# Mutating a minibinder against a putative pterin-4-alpha-carbinolamine dehydratase

A glutamine midway along a helix marked the center of the binding site on this target, a putative bacterial pterin-4-alpha-carbinolamine dehydratase. Nonpolar side chains surrounded it, a glutamate and an arginine lay toward the end of the helix, and a strand ran alongside.

Target sequence: MARMNERQIAAALRSLRGWKRDGGSFRRTFRRKDFAAAMGFVQSVALLAERMDHHPDIDIRWNTVTLVLSTRSEGGITHRDVDLAERINSLS

Starting binder, 85 residues: SVQTFSFFLPSGRRVTVRVDFPDPNAELSPEETFEVRRSADGSSYESEYRSTLLYRDASGRVVRERPFRVRVRYSKNEPVRVEIS

The predicted pose of the binder on its target:
């Protein structure tokens, strides 16, 4: 898998509702009803990540989950990050 | 308060979750459990998180406990299912 260039990243973001570019990563924040619901979302993301063998950074603040996606081995964003972001969007 | 906890997926991957509660007196009990298993044929995953939200007063005494359980099931080609209790 290869690191995407700036043009590829911009094109991918047009179809990734709610995701923003943050340097070498994609970032999106999701709100849920409470902490338990936020954990349900986190667990769902973790299982998707397990199946895809590609894992995000996860930050929970009460009912708010922030996900950061990048491909550390490539030093940037790859199509695996795009694929994961699309799958995560399907959970909501 | 800020807490960090980790759990392992069947692949051996560690997932680290950073939890930040705006209420400085709220925290997760250290006696949480997290289990993930994969079906024998590899087609589905199931996870269960059990924990307790603890609320302390100014003296540090626990004055409220809210236990909860979150179960998630993910199967190929099916919507992810979440159950909270």

The binder laid its strands across the helix and paired its second strand with the target backbone at Ile60 and Trp62. Every structure and outcome here came from computational prediction, and none was measured in a laboratory. Each round mutated the working design, the best binder up to that point, and was compared with it.

## 1. Ser44Thr

Ser44Thr, in the binder's fifth strand, left predicted binding unchanged. The serine had no steady contact with the target, and threonine only grazed target Arg51. Binder Lys76 lost its contact with that arginine, and with it a close approach of like charges. Serine was retained.

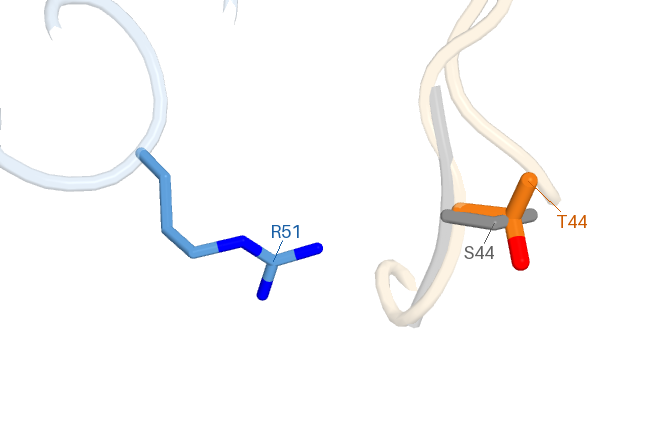
Ser44Thr near target Arg51, with the old side chain in gray, the new one in orange and target residues in blue. The close-ups each come from a single predicted structure, whose polar contacts are dashed; a bond that most other predictions lack is treated as absent in the text.

## 2. Phe34Trp

Predicted affinity held level with Phe34Trp, in the binder's fourth strand. Phenylalanine had rested against target Gln43, and the larger indole also reached Met39, Val42 and Ala46. New backbone hydrogen bonds to Gln43 appeared elsewhere, but binder Phe5 lost target Met39 and binder Val70 stopped packing against Gln43. Gains and losses may have cancelled, and the mutation was not kept.

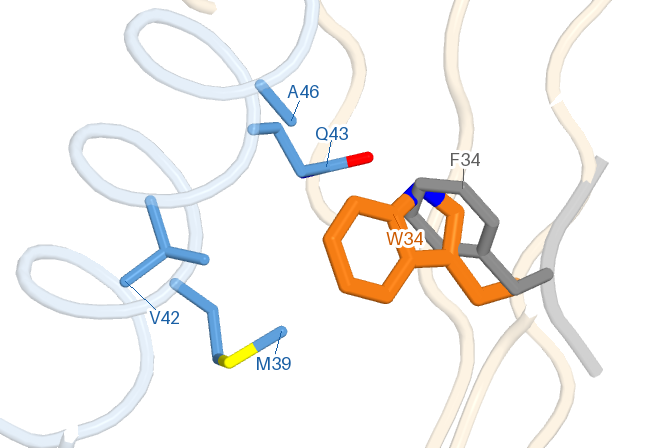
Phe34Trp with target Met39, Val42, Gln43 and Ala46.

## 3. Phe34Met

With Phe34Met, predicted affinity rose. Methionine lay against target Gln43 just as phenylalanine had, so the contacts did not explain the gain. A flexible chain may have fitted this space more easily than either aromatic ring. Met34 entered the working design.

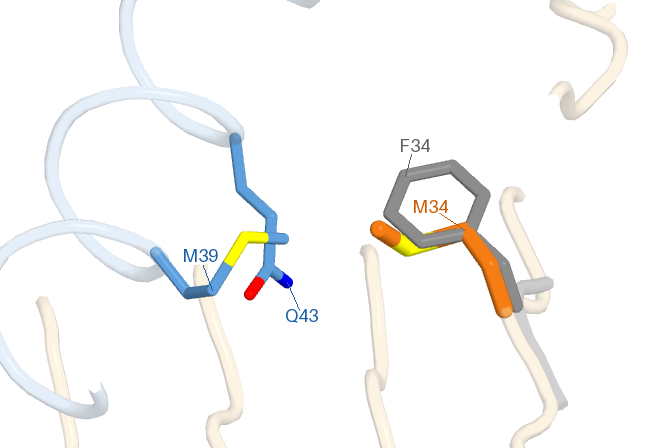
Phe34Met with target Met39 and Gln43.

## 4. Leu9Tyr and Leu28Lys

Together, Leu9Tyr and Leu28Lys reduced predicted binding sharply. Leu9, in the binder's first strand, had leaned on target Glu50, and Leu28, in the third, on target Phe35. The variant could not be placed reliably on the target. Either added bulk near Glu50 or a charge beside Phe35 might have been responsible, and both mutations were discarded.

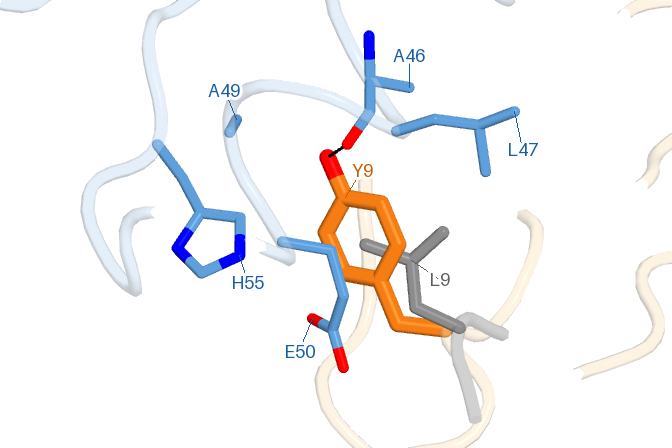
Leu9Tyr with target Ala46, Leu47, Ala49, Glu50 and His55.

## 5. Val72Ile

Val72Ile, in the binder's sixth strand, caused a large fall in predicted affinity. Valine had sat among target Gly40, Gln43, Ser44 and Leu47, and no dependable arrangement of the complex emerged with isoleucine. Because glycine lets a partner come very close to a helix, there may have been no room for another carbon. Valine stayed.

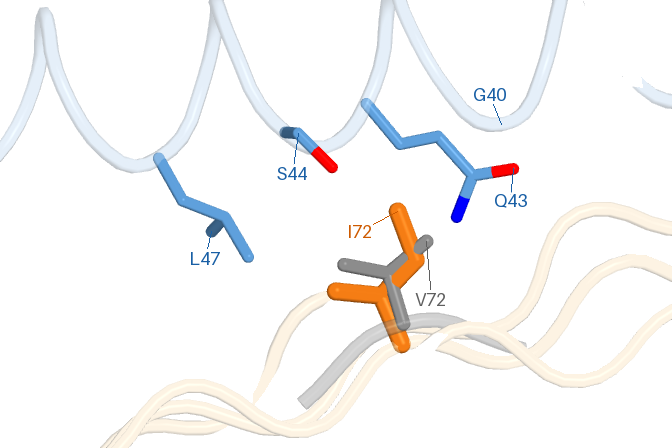
Val72Ile with target Gly40, Gln43, Ser44 and Leu47.

## 6. Lys76Glu

The binder loop mutation Lys76Glu made no appreciable difference to predicted binding. Lysine had only brushed target Arg51, whereas glutamate lay against it and formed a salt bridge. However, the backbone hydrogen bond between binder Ser43 and that arginine disappeared, which may have offset the new charge pair. The working design kept lysine.

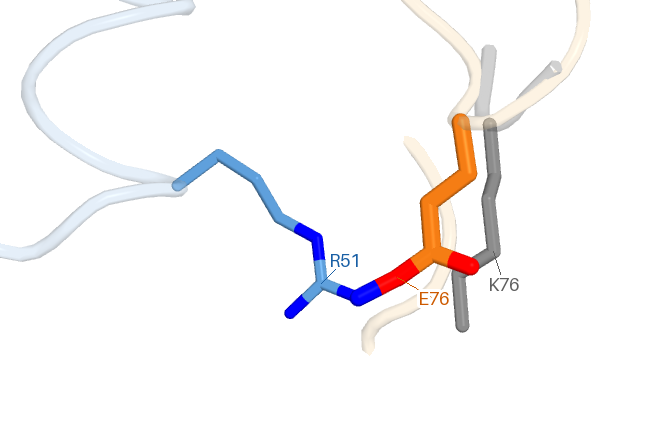
Lys76Glu beside target Arg51.

## 7. Arg18Phe and Leu28Phe

Predicted affinity fell when Arg18Phe was combined with Leu28Phe. In the binder's second strand, Phe18 preserved the backbone pairing with target Ile60 but gave up arginine's salt bridge to Asp59. Phe28 touched target Phe35 as leucine had, while binder Phe21 lost contact with that ring. The missing salt bridge and crowding around Phe35 were both plausible causes and could not be separated. Neither mutation was adopted.

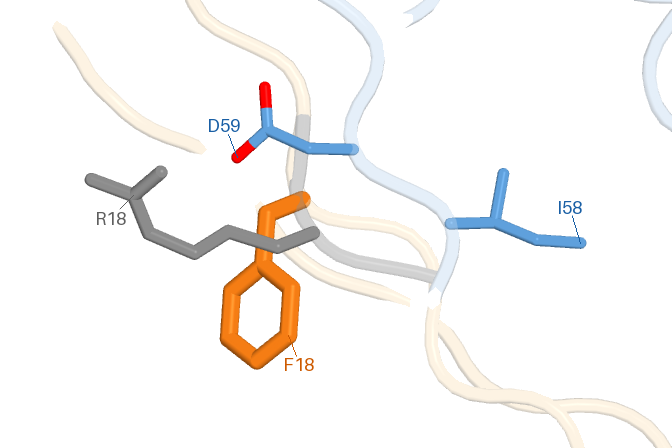
Arg18Phe with target Ile58 and Asp59.

## 8. Glu48Asp

Glu48Asp, in the binder's fifth strand, improved predicted binding. Both acidic side chains had only marginal contact with target Gln43, but the neighboring binder Ser47 now settled against that glutamine. Any benefit of the shorter side chain was therefore probably indirect. Asp48 was carried forward alongside Met34.

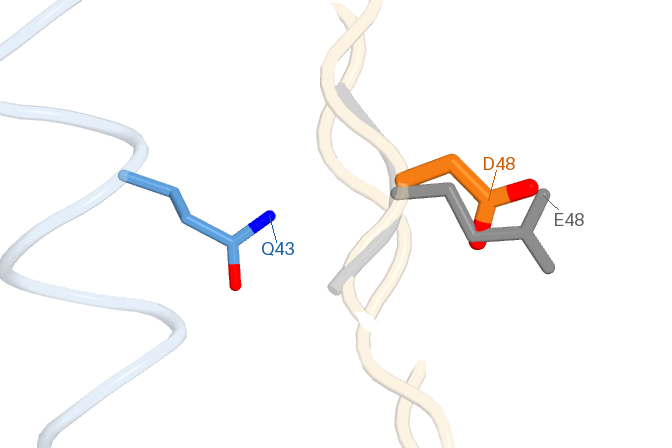
Glu48Asp near target Gln43.

## 9. Tyr74Arg

Predicted binding was reduced by Tyr74Arg, in the binder's sixth strand. Tyrosine had covered target Leu47, Leu48 and Arg51. Arginine kept only the packing against Leu47 and brought its positive charge close to Arg51, while binder Val80 lost target Ser44. Repulsion and poorer coverage of the leucines likely outweighed new contacts along the target strand, at Ile58 and Arg61. Tyrosine remained.

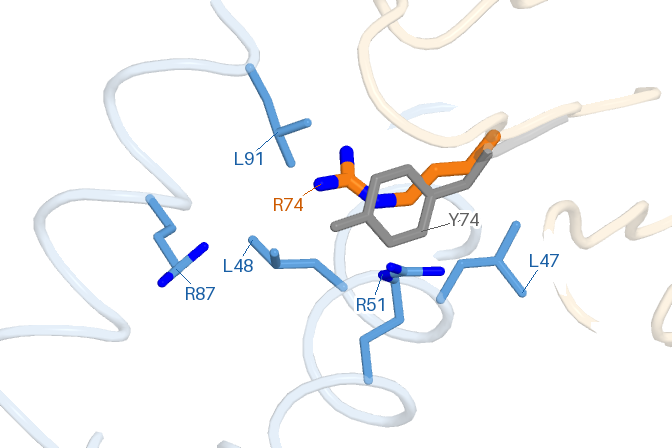
Tyr74Arg with target Leu47, Leu48, Arg51, Arg87 and Leu91.

## 10. Val72Ile

Val72Ile, now in the design carrying Asp48, again lowered predicted affinity steeply. Isoleucine met target Gly40, Gln43 and Leu47 but lacked valine's contact with target Ser44. Binder Val80 also lost that serine, and binder Ser47 lost its packing and backbone hydrogen bond with Gln43. The pattern suggested that the larger side chain pushed the sheet off the helix, and it was rejected.

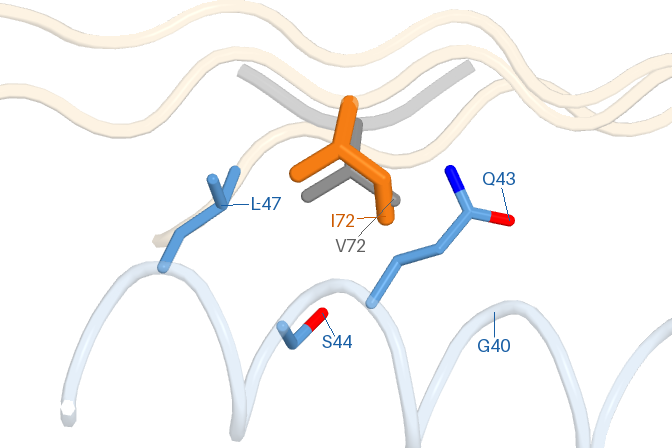
Val72Ile among target Gly40, Gln43, Ser44 and Leu47.

## 11. Phe68Ile

Phe68Ile, in the binder's sixth strand, reduced predicted binding. Isoleucine reached target Phe35 and Ala36, as phenylalanine had, but presumably covered them less well than a flat ring. Elsewhere, binder Tyr49 gained contact with Phe35 and binder Arg18 paired with the backbone of target Ile58, while the backbone hydrogen bond between binder Ser47 and target Gln43 was lost. Phenylalanine was kept.

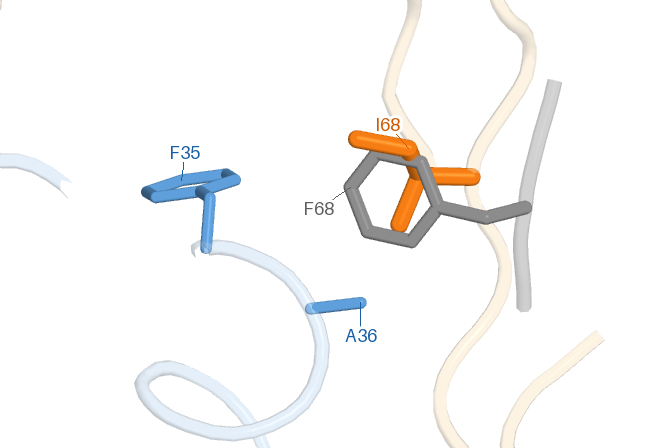
Phe68Ile with target Phe35 and Ala36.

## 12. Leu9Tyr

On its own, Leu9Tyr produced a large drop in predicted affinity. Tyrosine kept leucine's contact with target Glu50 and added packing and a hydrogen bond at Ala46, the latter to its backbone. Its neighbors appeared to pay for this: binder Phe7 lost Ala46, Pro10 lost Glu50, and Ser11 lost its backbone hydrogen bond to Glu50. Such disruption could have accounted for round 4, leaving the effect of Leu28Lys unknown. Leucine stayed.

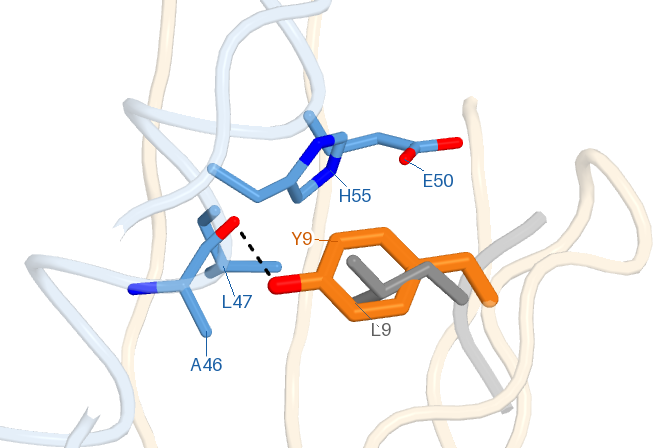
Leu9Tyr with target Ala46, Leu47, Glu50 and His55.

## 13. Ser11Gly

Predicted binding was greatly reduced by Ser11Gly, in the loop after the binder's first strand. Serine had hydrogen-bonded to target Glu50 through both backbone and side chain, and glycine kept only the backbone bond. Binder Pro10 lost Glu50 too, and binder Ser47 lost its backbone bond with target Gln43. Removing the hydroxyl and loosening the loop probably both contributed. Serine was retained.

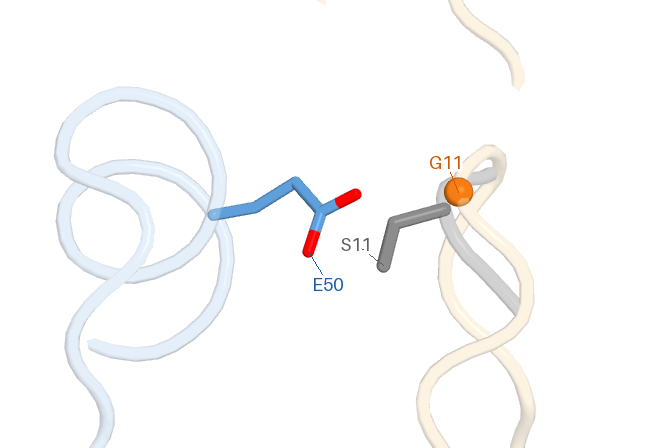
Ser11Gly beside target Glu50.

## 14. Pro10Glu

With Pro10Glu, in the same binder loop, predicted affinity fell sharply. Proline had rested against target Glu50, and the variant's position on the target was too uncertain to assign contacts. Glutamate would have removed a backbone constraint and set a negative charge beside Glu50, either of which could have unsettled the loop. The mutation was dropped.

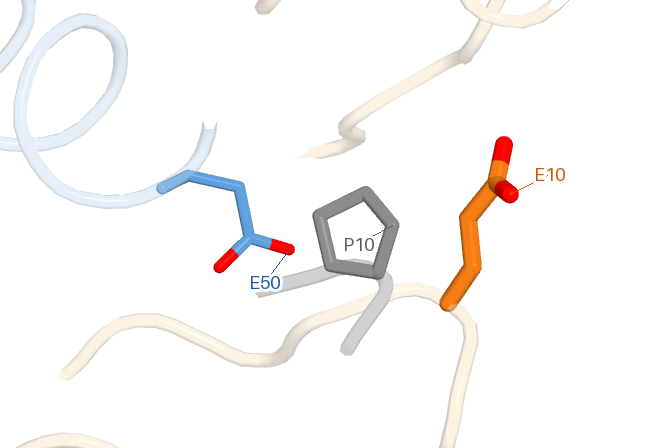
Pro10Glu laid onto the earlier design's pose, with target Glu50.

## 15. Val19Ile and Tyr74Glu

Val19Ile and Tyr74Glu together raised predicted affinity. Ile19, in the binder's second strand, kept valine's contact with target Phe35. Glu74 preserved tyrosine's packing against target Leu47, Leu48 and Arg51 and added a salt bridge to Arg51. Binder Phe5 lost target Met39, and binder Ser47 lost its backbone bond with Gln43.

A benefit from the charge pair would fit the opposite result with arginine in round 9, but neither mutation was tested alone, so the credit could not be divided. Both joined the working design.

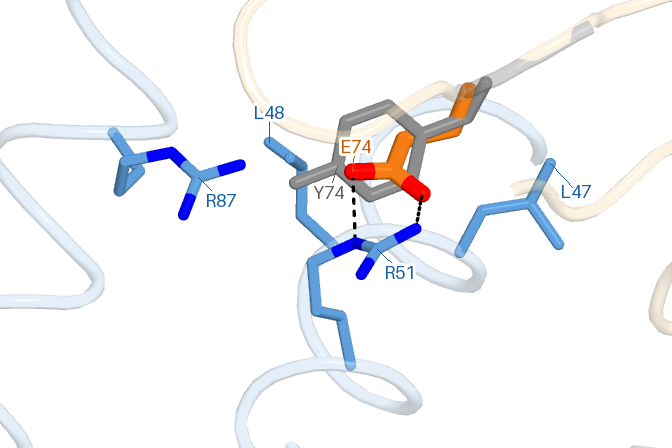
Tyr74Glu with target Leu47, Leu48, Arg51 and Arg87.

## 16. Val72Gln

Val72Gln lowered predicted affinity. Glutamine formed hydrogen bonds to the backbone of target Gly40 and Ser44 and to the Ser44 side chain, but lacked valine's packing against Gly40 and Leu47. Binder Val80 also lost target Ser44 and Leu91. As with isoleucine, the larger residue seemed to disturb a close fit, although its hydrogen bonds may have softened the penalty. Valine remained.

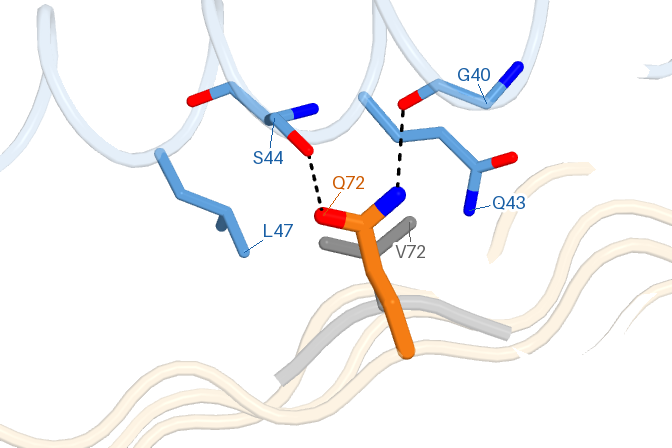
Val72Gln with target Gly40, Gln43, Ser44 and Leu47.

## 17. Tyr45Trp

A large reduction in predicted binding followed Tyr45Trp, in the binder's fifth strand. Tyrosine had nestled against target Leu47, Glu50 and Arg51. The tryptophan variant gave no trustworthy model of the complex, so the cause was uncertain, though the wider ring may not have fitted among them. Tyrosine was kept.

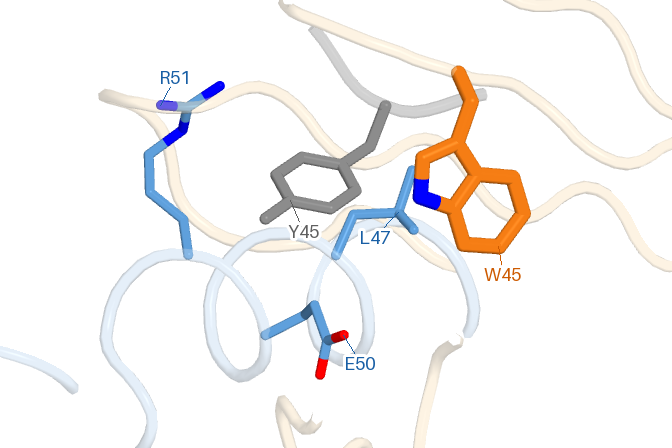
Tyr45Trp laid onto the earlier design's pose, with target Leu47, Glu50 and Arg51.

## 18. Val17Leu

Predicted binding was unchanged by Val17Leu, in the binder's second strand. Valine had touched target Ile60, whereas leucine reached Met39, Val42 and Ile58, and binder Phe7 lost target Ala46. This looked like an even trade of nonpolar contacts, and the working design kept valine.

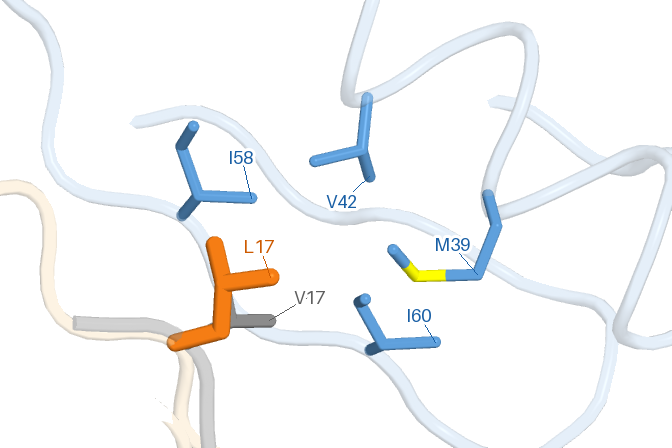
Val17Leu with target Met39, Val42, Ile58 and Ile60.

## The final design and what the predictions favored

The best design came from round 15 and carried Val19Ile, Phe34Met, Glu48Asp and Tyr74Glu. Its predicted binding was greatly improved over the start, and its interface was modelled with confidence.

Final binder: SVQTFSFFLPSGRRVTVRIDFPDPNAELSPEETMEVRRSADGSSYESDYRSTLLYRDASGRVVRERPFRVRVRESKNEPVRVEIS

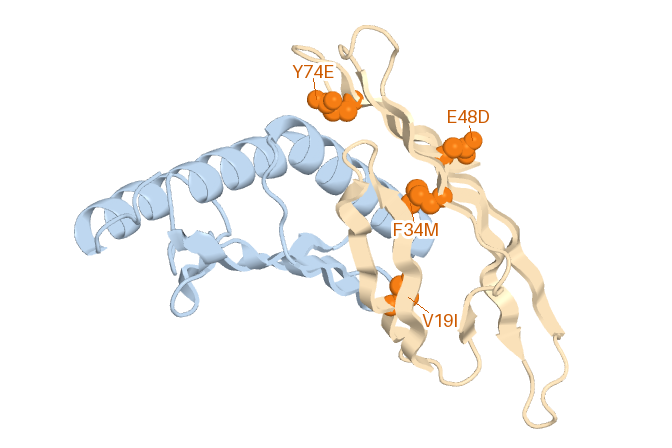
The final complex, with the target in pale blue, the binder in pale orange and the side chains that differ from the start as orange spheres.

Along the target helix, the predictions favored a close fit. Binder position 72 did best with compact valine over target Gly40 and Ser44. Around target Gln43, methionine was preferred at binder position 34 and aspartate at 48, with binder Ser47 and Val70 supplying hydrogen bonds. Target Phe35 was covered by nonpolar binder residues at 19, 21, 28 and 68, with phenylalanine preferred to isoleucine at 68.

At the charged end of the helix, the models favored keeping binder Leu9, Pro10 and Ser11 around target Glu50, and binder Tyr45 against Leu47, Glu50 and Arg51. Glutamate at binder position 74 appeared to suit Arg51, although it was tested only with Ile19. Along the target strand, the best design retained its backbone pairing, with salt bridges from binder Arg18 to target Asp59 and from binder Asp20 to target Arg61.

The predictions argued against larger side chains at binder positions 9, 45 and 72, a positive charge at 74, and loss of the proline or serine in the loop at Glu50. New contacts generally brought no predicted gain when they came at the expense of those made by neighboring residues.